Side-chain substitutions in a minibinder against a DUF5745 protein

The target was a DUF5745 domain-containing protein from Euteleostomi, the bony vertebrates, and the sequence used may be just one domain of it.

Target sequence: MGTQEGERDWIDVANNLLRQCHTNPRVRKLTDCDADVFIALYENILGEKVPDYIAAAGSQEDDIHNVQSVIDSLSLDYLQISLSHITGENVIRGDKDSIKNLLEIFDGLLEYLKEEMIEESQNDGIAAVRNSTATEEPEQSSSSIGE

The binder was a helical protein of 76 residues.

Starting binder sequence: MSRSRKEIRKEVIRAFLRILLQGKSSNKEEVTELAEKAMEEFMDSHDLSPEDREMVERLFRAMLRVLLERIRRRQQ

This is the structural model for those sequences.
Amino acid sequence: MGTQEGERDWIDVANNLLRQCHTNPRVRKLTDCDADVFIALYENILGEKVPDYIAAAGSQEDDIHNVQSVIDSLSLDYLQISLSHITGENVIRGDKDSIKNLLEIFDGLLEYLKEEMIEESQNDGIAAVRNSTATEEPEQSSSSIGE
Amino acid sequence: MSRSRKEIRKEVIRAFLRILLQGKSSNKEEVTELAEKAMEEFMDSHDLSPEDREMVERLFRAMLRVLLERIRRRQQ
């Protein structure tokens, strides 16, 4: 197709991601994808807190830091390559290409991890692990148990 | 749980995201070739048990399925 993805399509991607992360699908324009959106996506899809994030973000600079921390963790913990073409600054300042690229990473990652779980479940026959292990009490009990 | 399984998952995610980021407009044959090459390189660089080779194949198959579906959706 010669038609590039329209902004409406990426708004739909963002809202679908938020819905699957049990977050209000509130995006009406791409620039609504702020730090809170990407933090929610990271934490729900990967099951981990964003490293070094600023919980009481009160400035644009804090938002830039938080999105950059998301990007850096994706780069270091999963890709082991630079994502220098996507920056927290460009995302927060409303660069639509940067927002789309980051959304595409999370959309693809969620889709892959779901497919991986399906393949693993069928091979192991342990559907119950996927159903209940972390859903009920993952936020506290699971993480607070020492190794 | 072992370093091997964790490393395998990270390698497949790395291959997936590299292809996803590079091949946004790639055709299906290119994506298939890239994924198969990535799988072969992973297999050649690791001494895998038969069980681990099966797991690697499943993970790369899952990756390829997702990438091909994304290309198909884009071409509609």

The site was largely helical. It included the target's Tyr78, Leu79 and Gln80 and a stretch from Asn101 to Asn123 containing both hydrophobic and acidic residues. The binder faced it with helices 1 and 3.

All structures were predicted, and each outcome came from comparing computed interfaces rather than from measurement. Every substitution was made in the current lead, the best binder up to that point.

1. With lysine 24 changed to arginine, engagement with the target was predicted to intensify. This loop residue kept its hydrogen bond to the target's Asn101 and its salt bridge to Glu104, though it no longer packed against Glu104. Arginine's broad guanidinium group may suit these partners, but no new contact explained the gain. The mutant became the current lead.

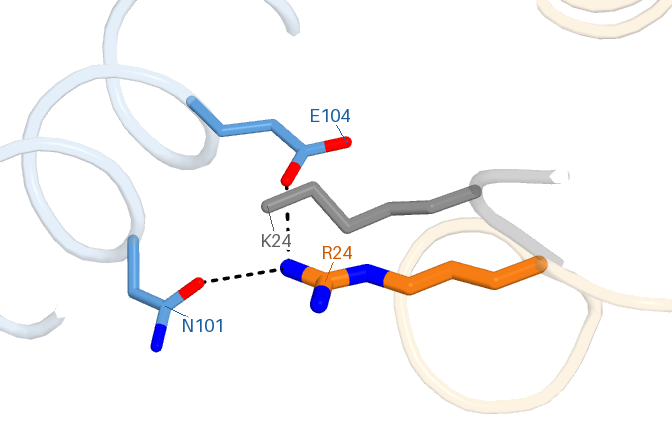
Lysine 24 to arginine near the target's Asn101 and Glu104, with the old side chain gray, the new one orange and target residues blue. Throughout, dashed lines are the polar contacts of just the one model drawn; the discussion ignores those that don't recur across predictions.

2. With arginine 70 changed to tyrosine, the modelled interface became far weaker. Arg70, on helix 3, had formed salt bridges with the target's Asp107 and Glu111, which neutral tyrosine cannot do. The mutant could not be placed reliably on the target.

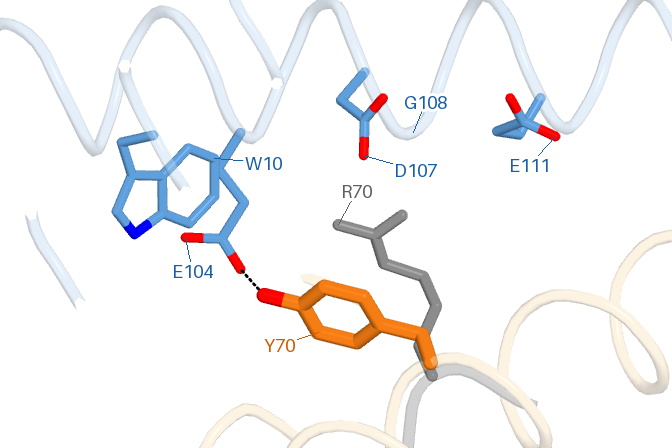
Arginine 70 to tyrosine, with the target's Glu104, Asp107, Gly108 and Glu111.

3. According to the model, changing methionine 39 to arginine increased binding. Neither side chain at this helix 2 position touched the target consistently, so contacts did not explain the result. Extra positive charge may have helped near an acidic site. Arg39 was carried forward.

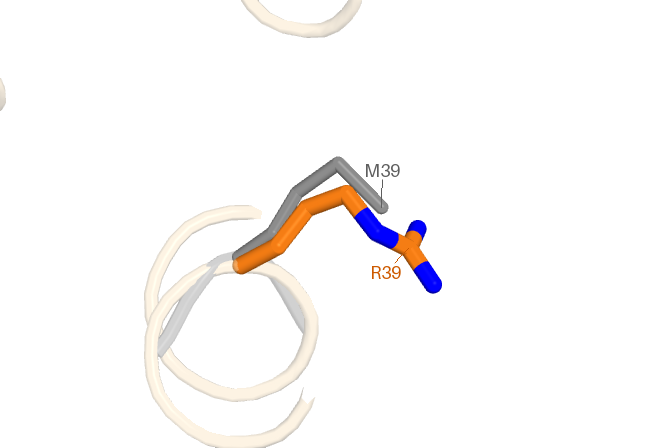
Methionine 39 to arginine, with the old binder overlaid on the new pose and no target residue close enough to draw.

4. Changing arginine 70 to glutamate was predicted to make the binder hold much less tightly, and no dependable pose emerged. A negative charge replaced the positive one that had paired with the target's Asp107 and Glu111, probably turning attraction into repulsion.

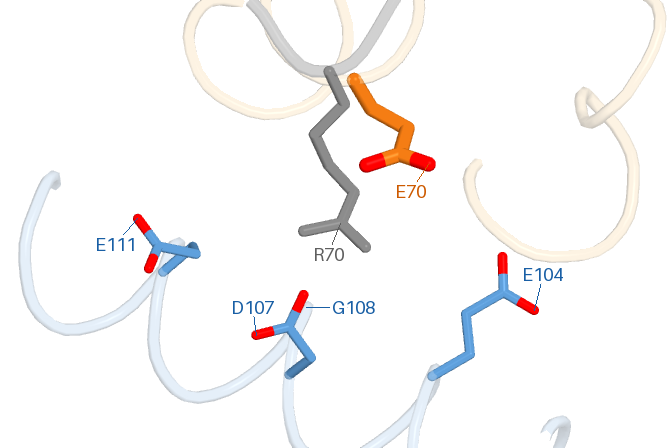
Arginine 70 to glutamate, with the target's Glu104, Asp107, Gly108 and Glu111.

5. The mutant combining valine 12 to tryptophan and arginine 18 to phenylalanine roughly kept the predicted strength of the current lead. On helix 1, Trp12 only grazed the target's Tyr112, as valine had. Arg18 had packed against the target's Ile81, whereas Phe18 merely brushed Leu79 and Ile81. The binder's Arg58 and Ala62 gained packing while Ile13 lost some, so the effects may have cancelled. Neither substitution was kept.

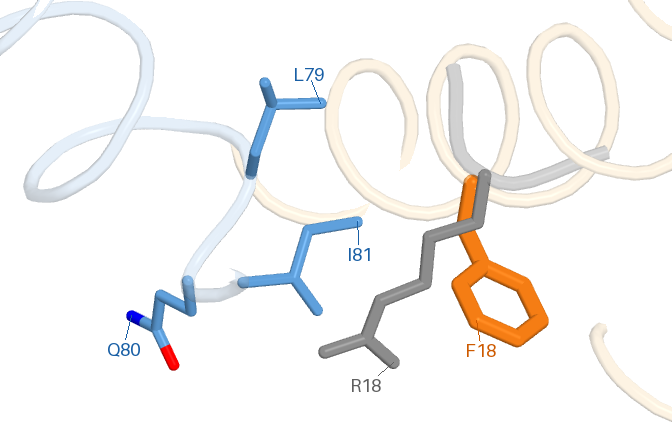
Arginine 18 to phenylalanine, with the target's Leu79, Gln80 and Ile81.

6. Changing methionine 63 to tyrosine gave a binder expected to be far looser than the current lead, with no trustworthy pose. Met63, on helix 3, had lain against the target's Tyr112. A flexible methionine can mould itself to an aromatic ring, whereas a rigid tyrosine may have lacked room.

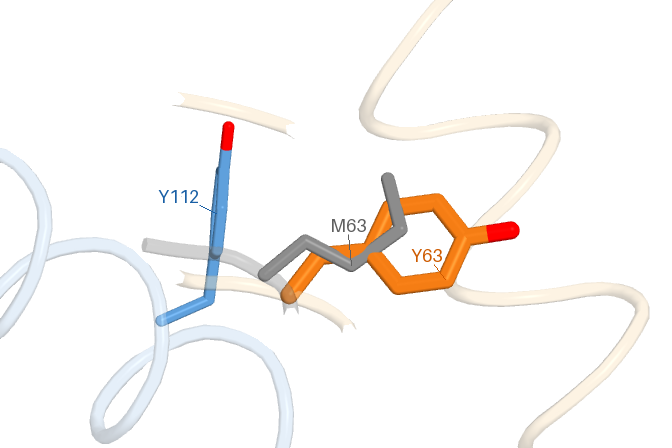
Methionine 63 to tyrosine beside the target's Tyr112.

7. With leucine 17 changed to phenylalanine, predicted engagement faded sharply. Leu17, on helix 1, had packed against the target's Leu79, and the ring reached Ile105 and Leu109 as well. The added contacts did not account for the loss, though a flat ring may fit this aliphatic patch less well than a branched chain.

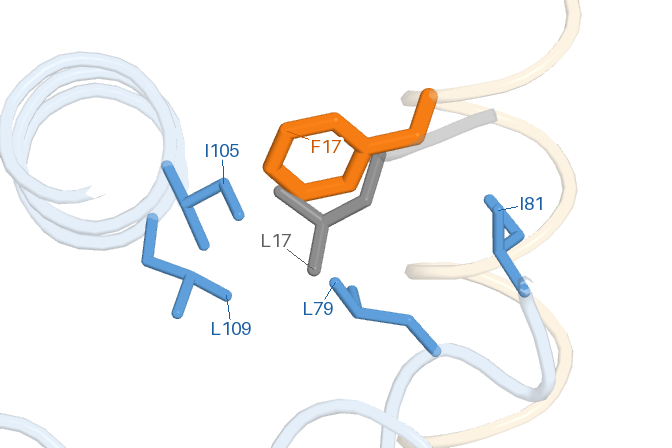
Leucine 17 to phenylalanine, with the target's Leu79, Ile81, Ile105 and Leu109.

8. The computed interface weakened greatly when phenylalanine 16 became leucine. Phe16, on helix 1, had covered the target's Gly108 and Tyr112, while leucine touched Leu109 and Tyr112. Glycine leaves an open patch on a helix, which the ring probably filled better. New contacts from the binder's Val12 and Arg70 did not compensate.

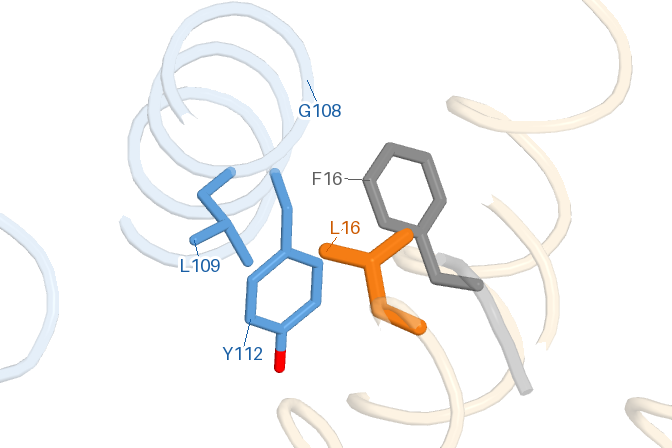
Phenylalanine 16 to leucine, with the target's Gly108, Leu109 and Tyr112.

9. In the model, changing valine 66 to lysine greatly decreased binding and left the pose uncertain. Val66, on helix 3, had rested against the target's Glu111 and Glu115. Although lysine complements those residues in charge, the position apparently called for compact, nonpolar packing.

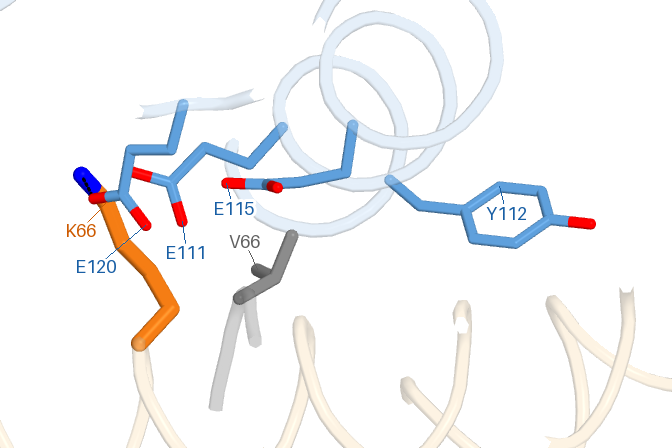
Valine 66 to lysine, with the target's Glu111, Tyr112 and Glu115.

10. Changing leucine 59 to lysine was predicted to tighten the binder's hold. On helix 3, lysine preserved leucine's packing against the target's Glu116 and added a salt bridge to it, a plausible source of the gain. The binder's Arg9 lost its bridges to Glu116 and Glu120, while its Arg18 gained a hydrogen bond to the target's Gln80 backbone and its Ala62 gained packing on Glu116. Lys59 joined the current lead.

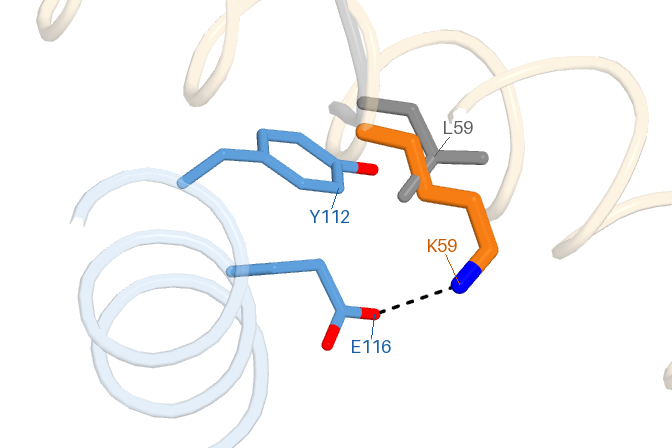
Leucine 59 to lysine, with the target's Tyr112 and Glu116.

11. The mutant pairing isoleucine 13 to glutamine with methionine 55 to lysine lost much predicted strength. Ile13, on helix 1, had nestled among the target's Tyr78, Leu109, Tyr112 and Leu113, but polar glutamine retained only Tyr112. On helix 3, Met55 had skimmed the target's Glu120, and Lys55 bridged to Asp124. The pose moved, and the binder's Arg58 lost its bridge to Glu120. Reduced hydrophobic packing was a plausible cause, but neither substitution was tested alone.

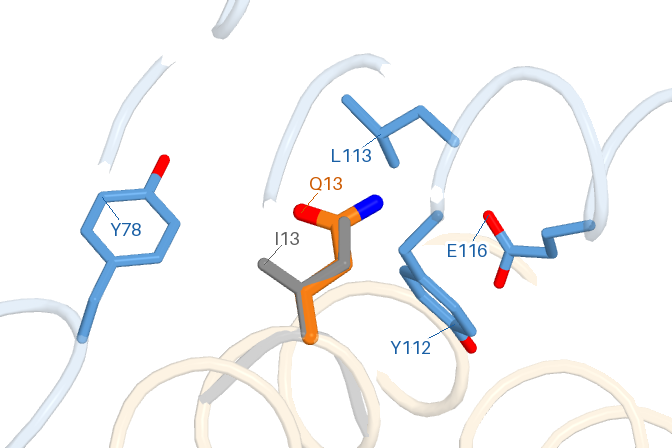
Isoleucine 13 to glutamine near the target's Tyr78, Tyr112, Leu113 and Glu116, with the old binder overlaid on the new pose.

12. Methionine 63 to tyrosine, now made alongside Lys59, gave a mutant expected to bind far more loosely than the current lead. Once again, replacing the methionine that lay against the target's Tyr112 left no reliable pose, consistent with a poor fit for the ring.

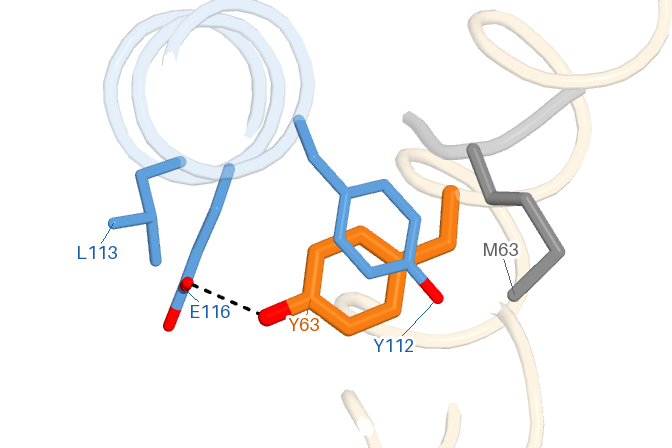
Methionine 63 to tyrosine, with the target's Tyr112, Leu113 and Glu116.

13. With leucine 17 changed to histidine, modelled engagement fell steeply. Histidine still touched the target's Leu79 and also reached Leu109, but it brought a polar ring into hydrophobic surroundings. The neighbouring binder residue Arg18 lost its hydrogen bonds to the target's Leu79 and Gln80 backbone and its packing on Ile81. As with phenylalanine, a ring seemed ill suited here.

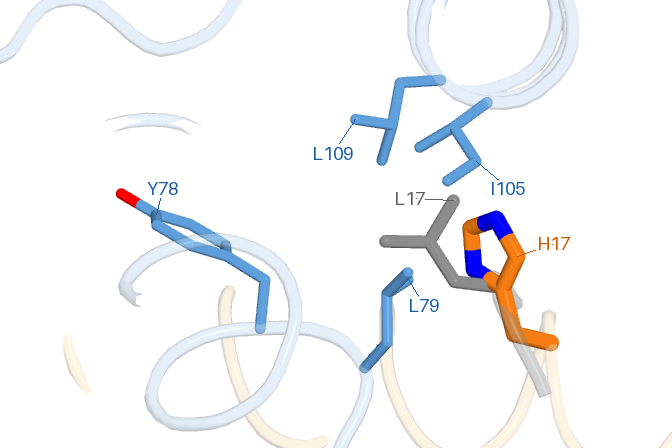
Leucine 17 to histidine, with the target's Tyr78, Leu79, Ile105 and Leu109.

14. With serine 4 changed to threonine and arginine 70 to phenylalanine, the predicted interface became weaker. Position 4, on helix 1, made no lasting target contact in either form. Phe70 packed against the target's Asp107, Gly108 and Glu111 but could not replace arginine's salt bridges, and the binder's Arg73 lost its own bridge to Glu111. This fitted a need for positive charge at position 70, although Thr4 may have contributed.

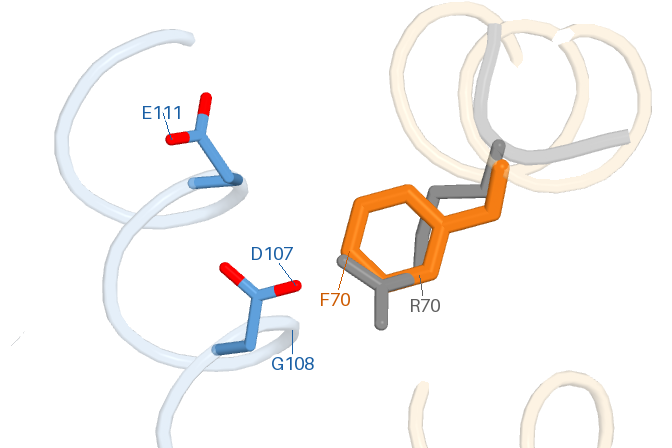
Arginine 70 to phenylalanine near the target's Asp107, Gly108 and Glu111, with the old binder overlaid on the new pose.

15. According to the model, changing leucine 20 to tyrosine and glutamine 22 to alanine increased binding. Leu20, on helix 1, had made only glancing contact with the target's Glu104, Ile105 and Gly108. Tyrosine packed against Glu104 and Gly108 and hydrogen-bonded to the backbone of both, while the binder's Arg24 lost its bond to the target's Asn101. Position 22 had no consistent target contact before or after. Tyrosine's reach and hydroxyl group offered a possible explanation, but the two effects were not separated. Both substitutions were carried forward.

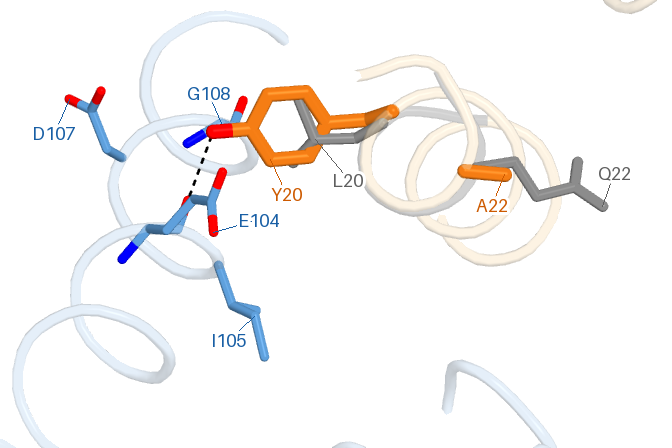
Leucine 20 to tyrosine and glutamine 22 to alanine, with the target's Glu104, Ile105, Asp107 and Gly108.

16. Changing leucine 17 to aspartate was predicted to loosen the binder's hold drastically, and no credible pose was found. Leucine had packed against the target's Leu79 and Leu109. Burying a short, charged side chain among them would probably be costly.

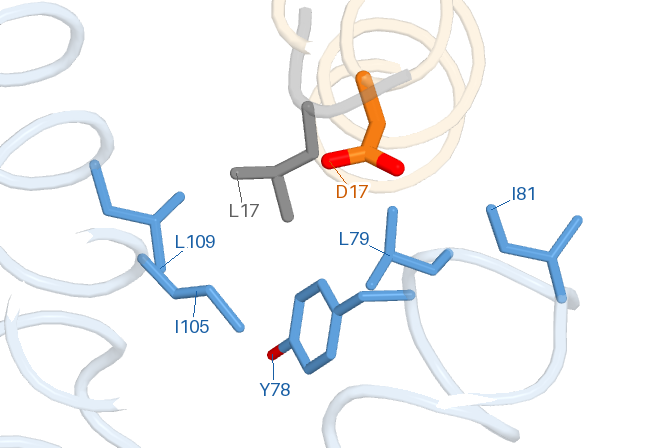
Leucine 17 to aspartate, overlaid on the earlier design's pose, with the target's Tyr78, Leu79, Ile105 and Leu109.

17. The phenylalanine 16 to tryptophan mutant lost much computed strength against the current lead. Tryptophan kept contact with the target's Gly108 and Tyr112, reached Glu111 and hydrogen-bonded to the Gly108 backbone. However, the binder shifted: its Tyr20 traded both backbone hydrogen bonds for one to the target's Asp107, and its Leu21 left the target's Leu79. Despite new salt bridges from the binder's Arg9 and Lys59, the larger ring seemed to disturb more than it added.

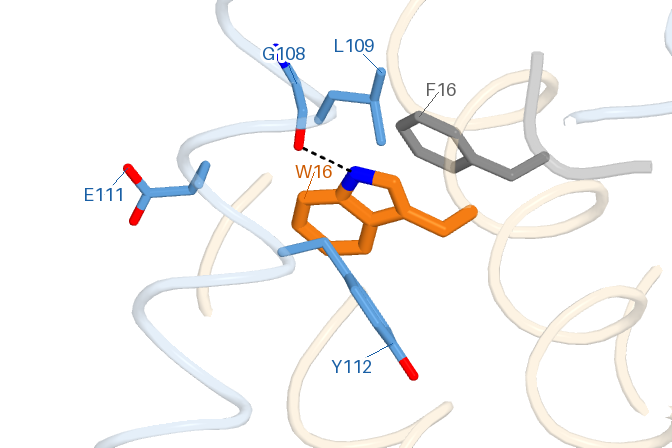
Phenylalanine 16 to tryptophan, with the target's Gly108, Leu109, Glu111 and Tyr112.

18. Changing phenylalanine 16 to alanine gave a binder expected to be much looser, whose position on the target was uncertain. A methyl group presumably could not cover the target's Gly108 and Tyr112. Both smaller and larger replacements had now fared poorly, suggesting a close match to phenylalanine's shape.

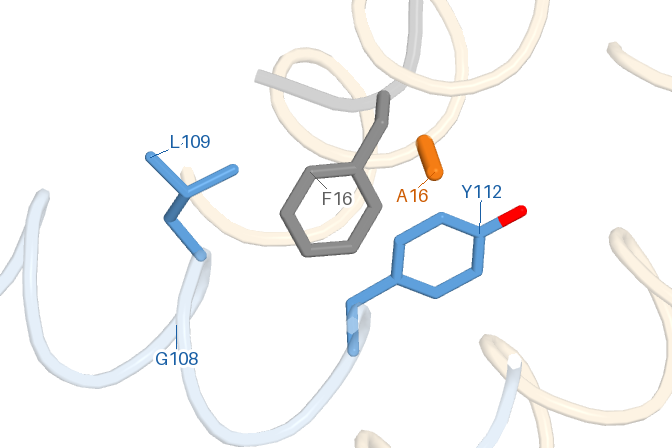
Phenylalanine 16 to alanine, with the target's Gly108, Leu109 and Tyr112.

The best design was mutant 15, which carried Tyr20, Ala22, Arg24, Arg39 and Lys59. It was predicted to bind far better than the starting design, and its interface was modelled with confidence.

Final binder sequence: MSRSRKEIRKEVIRAFLRIYLAGRSSNKEEVTELAEKAREEFMDSHDLSPEDREMVERKFRAMLRVLLERIRRRQQ

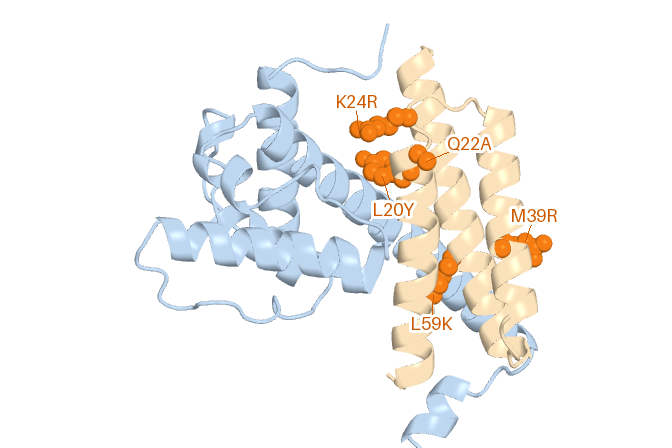
The final complex, with the target pale blue, the binder pale orange and side chains that differ from the start shown as orange spheres.

For this target, the predictions favored a closely fitted hydrophobic core. The binder's Phe16 covered the target's Gly108 and Tyr112, Leu17 met Leu79 and Leu109, Met63 lay against Tyr112, and compact Val66 rested on Glu111 and Glu115. The binder's Ile13, packed among the target's Tyr78, Tyr112 and Leu113, and Tyr20, bonded to the target's backbone, also appeared useful, though each was changed only as part of a pair.

Around that core, the predictions favored positive side chains facing the target's acids: Arg70 at Asp107 and Glu111, Lys59 at Glu116 and Arg24 at Glu104. They argued against removing the charge at binder position 70, resizing Phe16, placing a ring or an acid at 17, or introducing tyrosine at 63 or lysine at 66. Extra contacts did not ensure better predicted binding, and the core seemed to depend more on shape.